Tuning a minibinder against a YcfA-like protein

The binder covers a patch of the YcfA-like protein made of exposed beta strands, nearby loops and one side of a helix. The strands present two isoleucines, a histidine and a pair of lysines, while the helix offers a mix of small, polar and charged residues.

Target sequence: MGSKYPVLTPEEIIKLLEKFGFEKVSQKGSHVKYKKIGNPSRIVIIPMHKEIAKGTFKSILEQASIKLDDFLAQL

Starting binder, 87 residues: MSKEELIKELKRYIKEIEKAKNFKEAKNTIKEGAQFAIENLPDWAEYFEQTATGKALKFYDDEKDKELYRKNVLNILKDALKELENQ

Co-folded model of the target and the binder:
């Protein structure tokens, strides 16, 4: 269950996304939007909550088009 | 749709999702509320599309995860309502 998907804070996720070329572009309430320019460009929405659900983390990787192993290698 | 009508509908979706006993009871209202926001709140559309549609739901595979998802959708709906009320 949880060992494949670590429990990360939104701040930790953001730092990793930045290593993959994502930059903050906007914020609405408790959610921030990050974008990576590309073909296609990728948009990721991160909830700035203390607890990030496993499904939310999976969704973020899908939005970013980043494989779990590649993301974790940057920890 | 007028600002007042948007506020009324957002309040209705929020109330219904909060009143549900669990995710299963809230699921259809969550989908409807997210779609309403996508169609009627253009500045919020991408936020709802990425976080609150059926596409996102496939990643939540146990009841704890589904309850956290419901809470997250409530929070983004409430954030949108708050912004609208402050305009």
């Amino acid at each position: 269950m949880g060992s494949k998907y670590p429990v990360l804070t939104p701040e930790e996720i953001i730092k990793l996304l930045e290593k993959f070329g994502f930059e903050k572009v906007s914020q609405k309430g408790s959610h921030v939007k990050y974008k990576k320019i590309g073909n296609p460009s990728r948009i990721v929405i991160i909830p700035m909550h203390k607890e990030i659900a496993k499904g939310t983390f999976k969704s973020i990787l899908e939005q970013a088009s980043i494989k779990l192993d590649d993301f974790l290698a940057q920890l | 749709m007028s600002k007042e009508e948007l506020i009324k509908e957002l309040k209705r979706y929020i109330k219904e999702i909060e009143k549900a006993k669990n995710f299963k009871e809230a699921k259809n209202t969550i989908k409807e509320g997210a779609q309403f926001a996508i169609e009627n709140l253009p500045d919020w559309a991408e936020y709802f599309e990425q976080t609150a549609t059926g596409k996102a739901l496939k990643f939540y595979d146990d009841e704890k995860d589904k309850e956290l998802y419901r809470k997250n959708v409530l929070n983004i709906l409430k954030d949108a309502l708050k912004e609208l009320e402050n305009q």

All structures and binding changes here are computed predictions, not measurements. Target residues are always introduced as such, and all others belong to the binder. Each trial mutates the baseline, meaning the best design so far.

1. The I76V and E83N variant, modelled with the target, is seemingly a much weaker binder. In the baseline, both positions lie on binder helix 5, where I76 rests against target H31 and E83 forms a salt bridge with target K28. The mutations trim the first side chain and neutralize the second. The variant cannot be placed reliably, so neither change can be singled out.

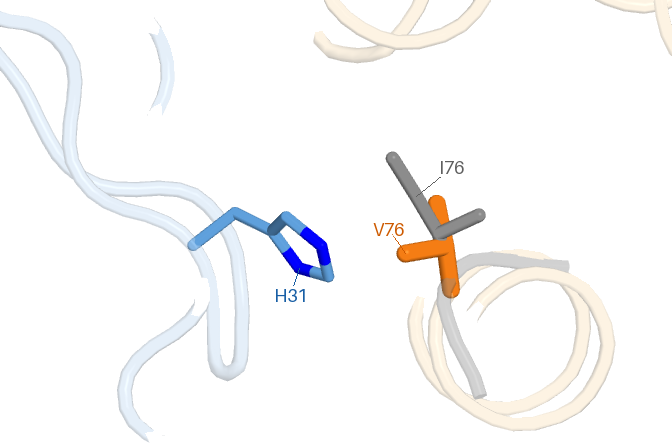
I76V beside target H31, overlaid on the earlier pose, with the old side chain gray, the new one orange and target residues blue. The close-ups each come from a single predicted structure, whose polar contacts are dashed; the text goes by what most predictions agree on, which may be fewer bonds.

2. For Y47Q with D61T, predicted binding is worse than the baseline's. Y47, on binder helix 3, lies across target Q27, K28, H31, K33 and I45, and hydrogen bonds to target S26 and the backbone of target Q27 and K28. Glutamine lacks the broad ring and keeps only target I45. In a binder loop, T61 gives up the salt bridge from D61 to target K58.

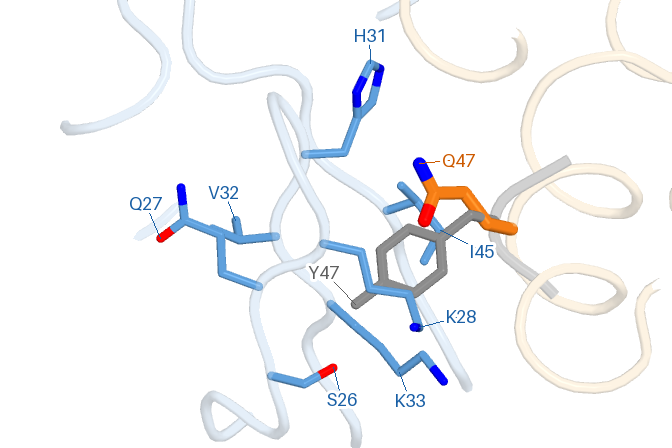
Y47Q among target S26, Q27, K28, H31, K33 and I45.

3. The T51I, L68F and R70K variant is set against the baseline, and its predicted binding is superior. On helix 3, T51 touches only target I45, whereas isoleucine also reaches target H31. F68 sits on target A53 as leucine did, and position 70 has no lasting contact either way. Elsewhere, Q50 gains contact with target I43, and N72 bonds to target T56. Fuller nonpolar packing is a plausible cause, though no mutation is isolated. All three carry forward.

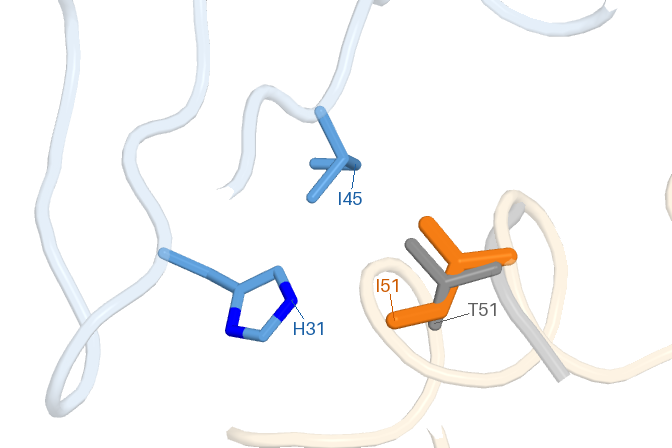
T51I next to target H31 and I45.

4. With I51L, D61P and F68Y, the modelled design appears to bind more weakly. L51 keeps target H31 and I45, and Y68 stays on target A53 while adding a hydrogen bond to target H49. Proline, however, removes the salt bridges that D61 now makes with target K54 and K58, and neighboring Y60 loses its packing against target T56. The lost charge or a stiffer loop may outweigh the new bond.

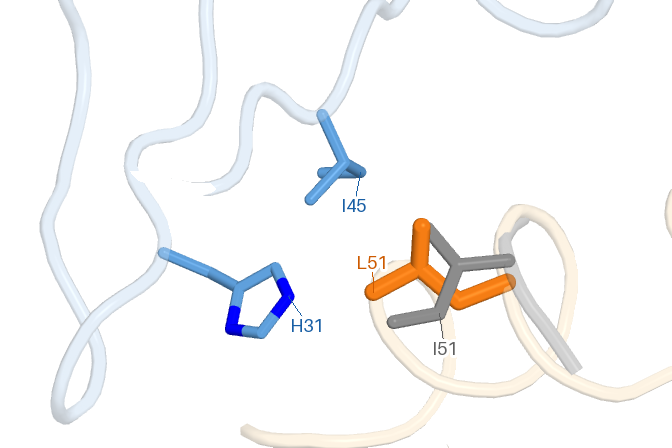
I51L next to target H31 and I45.

5. For Q50N, D61V and N72L, binding is expected to be far worse than the baseline's. N50 is one carbon shorter than glutamine and loses both the packing and the backbone hydrogen bond at target I43. V61 cannot pair with the target lysines, and L72 trades the bond to target T56 for contact with target P47. These polar losses come together, so their shares are unknown.

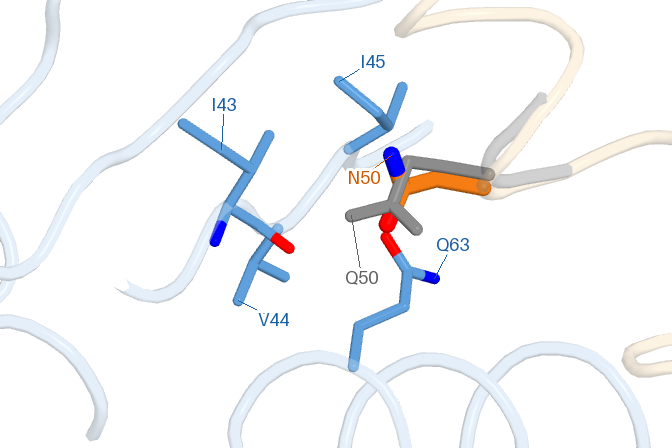
Q50N with target I43, V44, I45 and Q63.

6. Compared with the baseline, the E46I, Y60T and D61R variant has far inferior predicted binding. E46 lies against target I43 and pairs with target K33, but isoleucine only grazes them. T60 loses the tyrosine's packing over target G55 and T56 and its hydrogen bonds to the latter. R61 puts a positive charge where an acid paired with target K54 and K58. New contacts, including a salt bridge from binder K58 to target E62, apparently do not compensate.

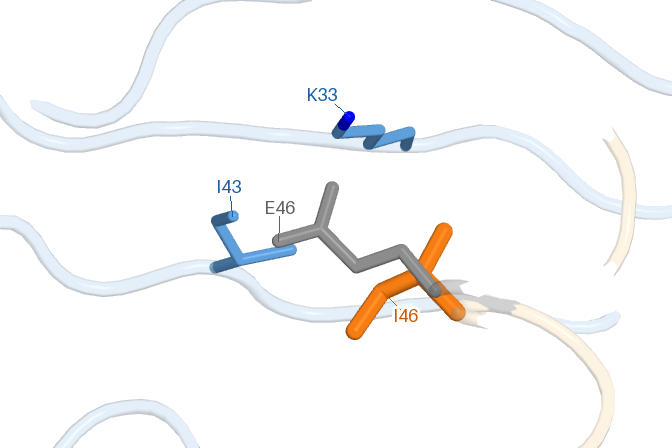
E46I beside target K33 and I43.

7. The D43Q and Y47Q variant looks like a much weaker binder when modelled. D43 only brushes target K28 in the baseline, while Y47 has an extensive footprint on the strands. The variant has no dependable placement. Trial 2 makes the missing tyrosine a suspect, although removing an acid near a lysine may add to the cost.

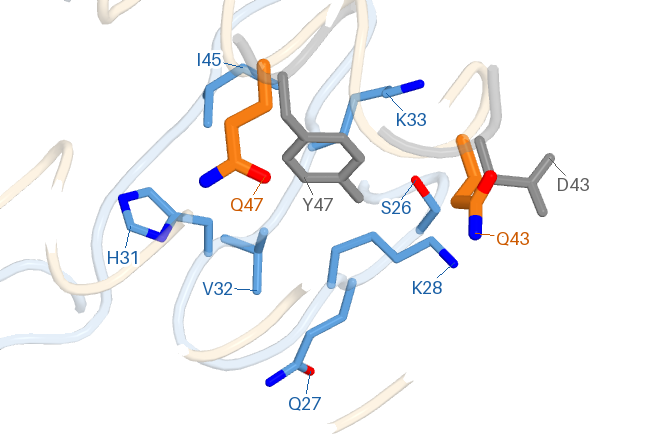
Y47Q and D43Q overlaid on the earlier pose, near target S26, K28, H31, K33 and I45.

8. For N72Y alone, computed binding falls far below the baseline's. The small amide on helix 5 hydrogen bonds to target T56, whereas the tyrosine leans on target H31 and P47. Y47 and Q50 also lose their bonds to the target backbone, which suggests that the bulky ring disturbs the seating of helix 3.

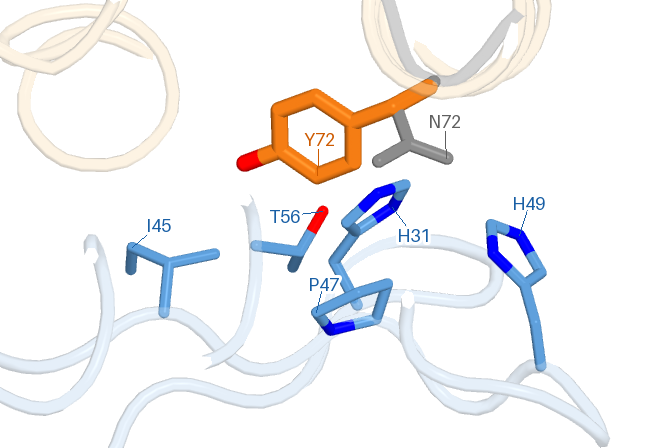
N72Y among target H31, I45, P47, H49 and T56.

9. N72G is set against the baseline, and its predicted binding is far inferior. Glycine loses the bond to target T56 and scarcely reaches target H31, while E46 and Q50 lose hold of target I43. Since both enlarging and removing this side chain hurt, asparagine's particular size and polarity probably matter. Glycine may also loosen the helix.

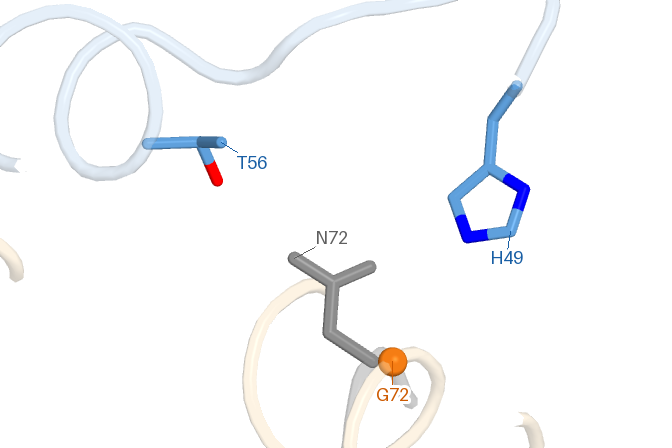
N72G with target H49 and T56.

10. The D43N, E46Y and I51L variant, modelled in the complex, seems to bind much more weakly. It removes acids near target K28 and K33, including the E46 salt bridge, and reshapes the side chain over target H31 and I45. Poorer charge matching is a reasonable guess, but there is no trustworthy bound structure to check it against.

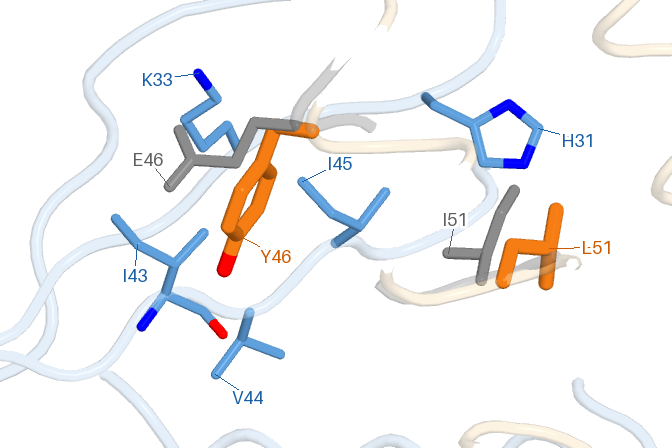
E46Y and I51L overlaid on the earlier pose, with target H31, K33, I43 and I45.

11. For E46K with Y47F, predicted binding is far worse than the baseline's. Lysine reverses the charge facing target K33. Phenylalanine keeps the ring at position 47 but lacks the hydroxyl that lets tyrosine hydrogen bond to the target strand. Either could explain why the variant finds no convincing position on the target.

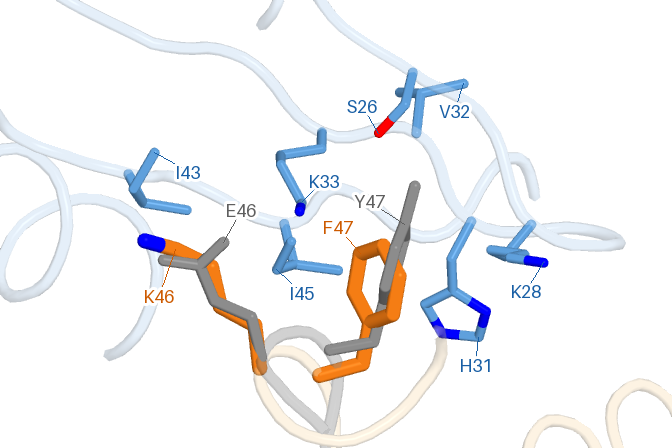
Y47F and E46K overlaid on the earlier pose, with target S26, K28, H31, K33 and I43.

12. Against the baseline, E46K with Y47L comes out far inferior in computed binding. The same charge reversal now accompanies the loss of both ring and hydroxyl, and the placement is again uncertain. Because trials 11 and 12 share E46K, they cannot show what either replacement of Y47 costs alone.

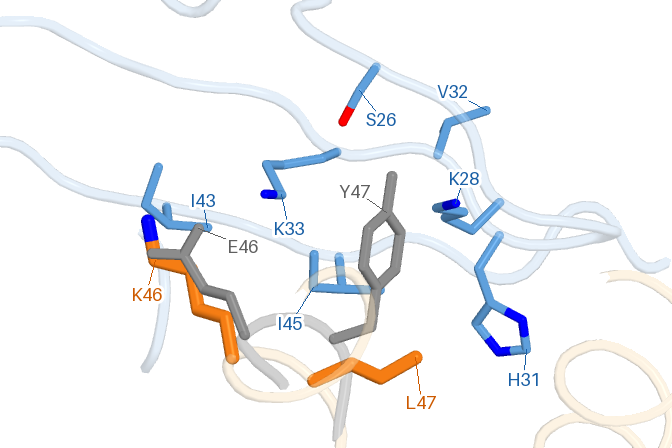
Y47L and E46K overlaid on the earlier pose, with target S26, K28, H31, K33 and I43.

13. The modelled D65S, I76V and E83A variant is seemingly a weaker binder. V76 still meets target H31, but S65 drops the hydrogen bond to the backbone of target G55, and A83 drops the salt bridge to target K28. Y47 also loses its bonds to the target backbone. The two acids, far apart along helix 5, may help hold the binder in register.

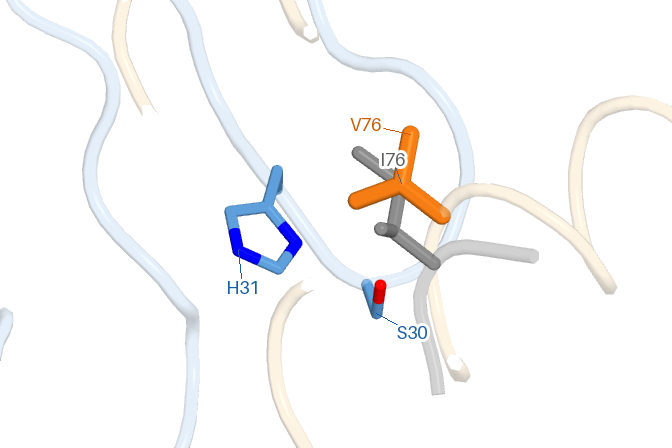
I76V beside target S30 and H31.

14. For Y47D alone, expected binding is far poorer than the baseline's. Aspartate is short and charged, so it is unlikely to cover target H31 and I45 or reach the tyrosine's hydrogen bond partners. No reliable complex emerges. As a single mutation, this is the cleanest evidence that the interface depends on Y47.

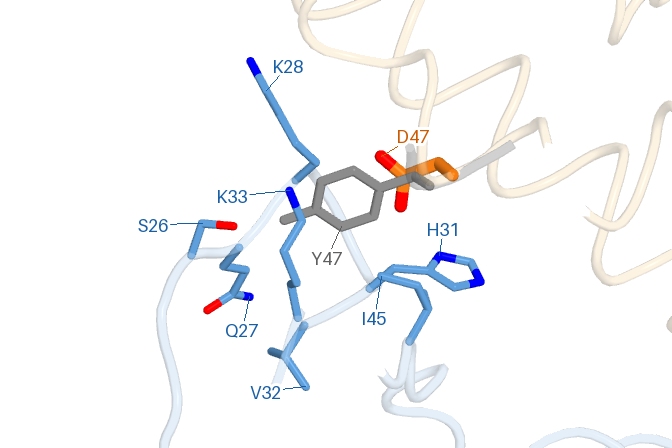
Y47D overlaid on the earlier pose, among target S26, Q27, K28, H31, K33 and I45.

15. The D43A, Y60D and D65S variant is compared with the baseline, and its predicted binding is far inferior. Y60 and D65 normally hold the target helix around G55 and T56, and both become shorter, while A43 removes an acid near target K28. Losing the hold on that helix is a likely cause, though the variant's contacts are too uncertain to read.

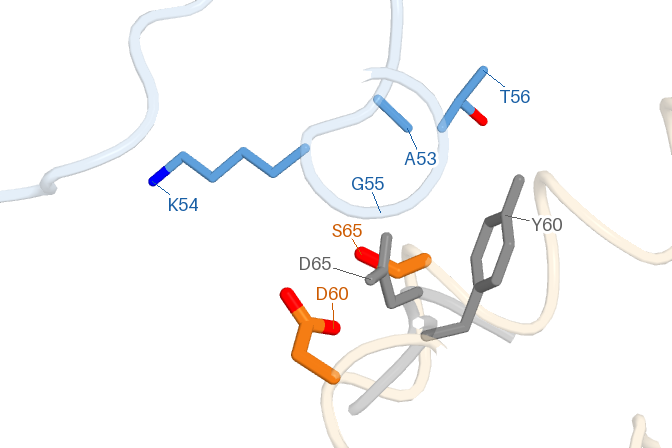
Y60D and D65S with target A53, K54, G55 and T56.

16. The D65E and N75S variant, modelled with the target, appears to be a stronger binder. E65 keeps the backbone bond to target G55 and, with its extra carbon, also lies against target K54. Position 75 stays marginal: asparagine skims target H49, and serine skims target S30, H31 and H49. Q50 loses its packing against target I43. The longer acid is the more obvious explanation, but the mutations are not tested separately. Both join the baseline.

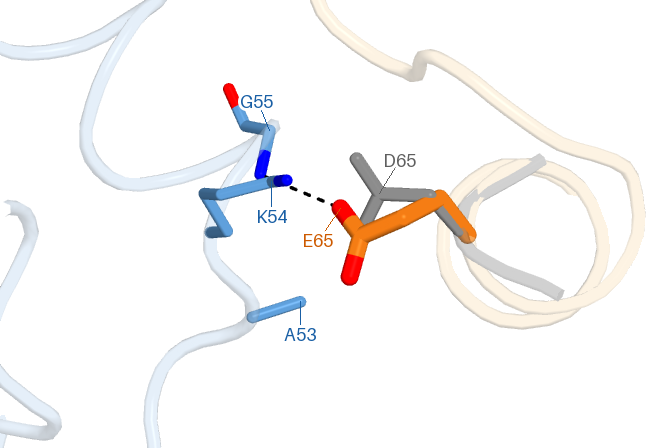
D65E beside target A53, K54 and G55.

17. For D43E, predicted binding is about equal to the baseline's. The longer side chain turns a glancing contact with target K28 into a salt bridge, so the contacts alone would suggest a gain. Perhaps a second acid adds little to a lysine that E83 can already pair with. The baseline keeps D43.

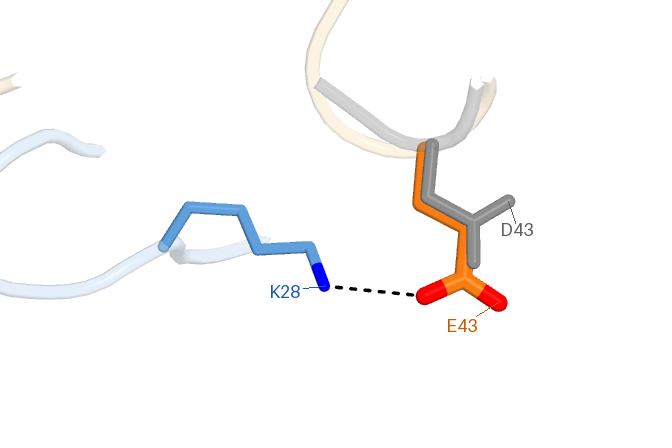
D43E beside target K28.

18. Q50L is set against the baseline, and its computed binding is superior. Glutamine touches target I45 and Q63 and hydrogen bonds to the backbone of target I43. Leucine gives up that bond but packs against all three, and S75 gains a hydrogen bond to target S30. Covering the two isoleucines with a nonpolar side chain seems worth more than the lost bond. Q50L is kept.

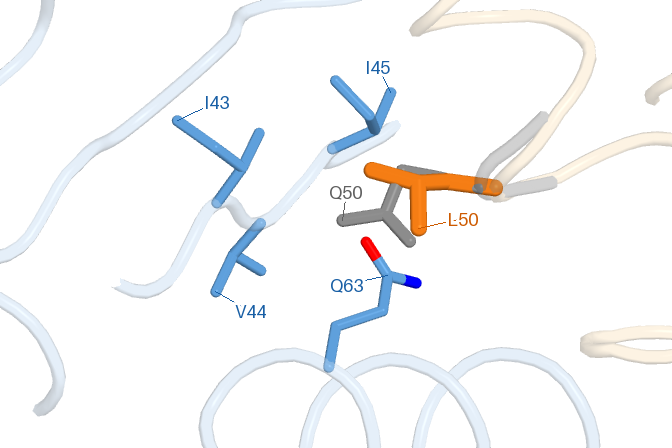
Q50L with target I43, V44, I45 and Q63.

19. With W44Y, N72S and S75Y, the modelled design seems a much weaker binder. In the baseline, W44 rests on target K28, N72 bonds to target H49 and T56, and S75 bonds to target S30. The variant sits differently, with Y44 at target G55 and K58 and both S72 and Y75 at target E62. These contacts belong to another binding arrangement and say little about each mutation's local fit.

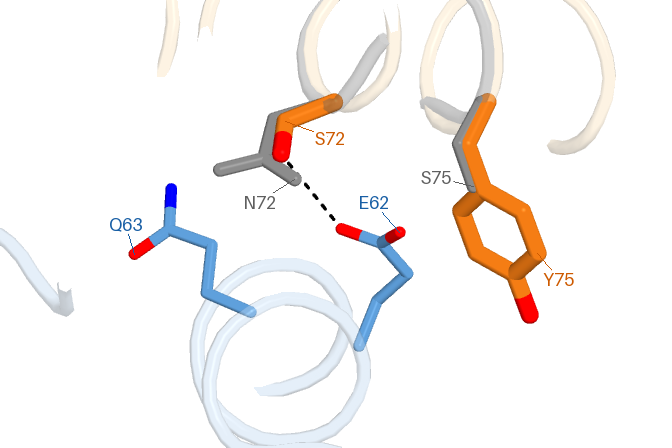
N72S and S75Y near target E62 and Q63, with the old binder overlaid on the new pose.

The best design overall comes from trial 18 and carries Q50L, T51I, D65E, L68F, R70K and N75S. It is predicted to bind far better than the starting design, and its interface is modelled with confidence.

Final sequence: MSKEELIKELKRYIKEIEKAKNFKEAKNTIKEGAQFAIENLPDWAEYFELIATGKALKFYDDEKEKEFYKKNVLSILKDALKELENQ

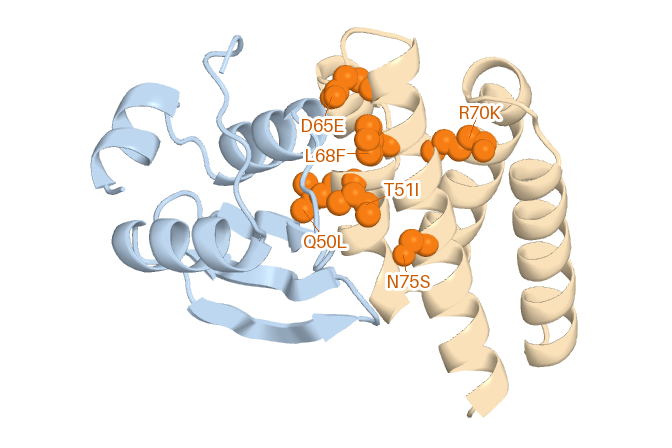
The final complex, with the target pale blue, the binder pale orange and side chains that differ from the start as orange spheres.

Over the target's strands, the predictions favor a tyrosine at binder position 47, which supplies both broad packing and hydrogen bonds. Beside it, they favor branched nonpolar residues, L50 and I51, covering target I43, I45 and H31. Position 72 does best with asparagine, a compact polar side chain that reaches target H49 and T56. Single mutations support the choices at 47, 50 and 72.

The remaining preferences rest on contacts and combined mutations. The aromatics F59, Y60 and F68 cover the target helix and adjoining target A53, while S75 and D79 hydrogen bond to target S30. Acids meet the target's lysines: E46 at target K33, D61 at target K54 and K58, E65 at target K54, and E83 at target K28. The predictions argue against neutralizing or reversing those charges, shrinking Y47 or Y60, or putting a bulky residue or glycine at 72. An extra polar contact does not guarantee a gain, since the added salt bridge at 43 leaves predicted binding about unchanged, while trading a hydrogen bond for packing at 50 improves it.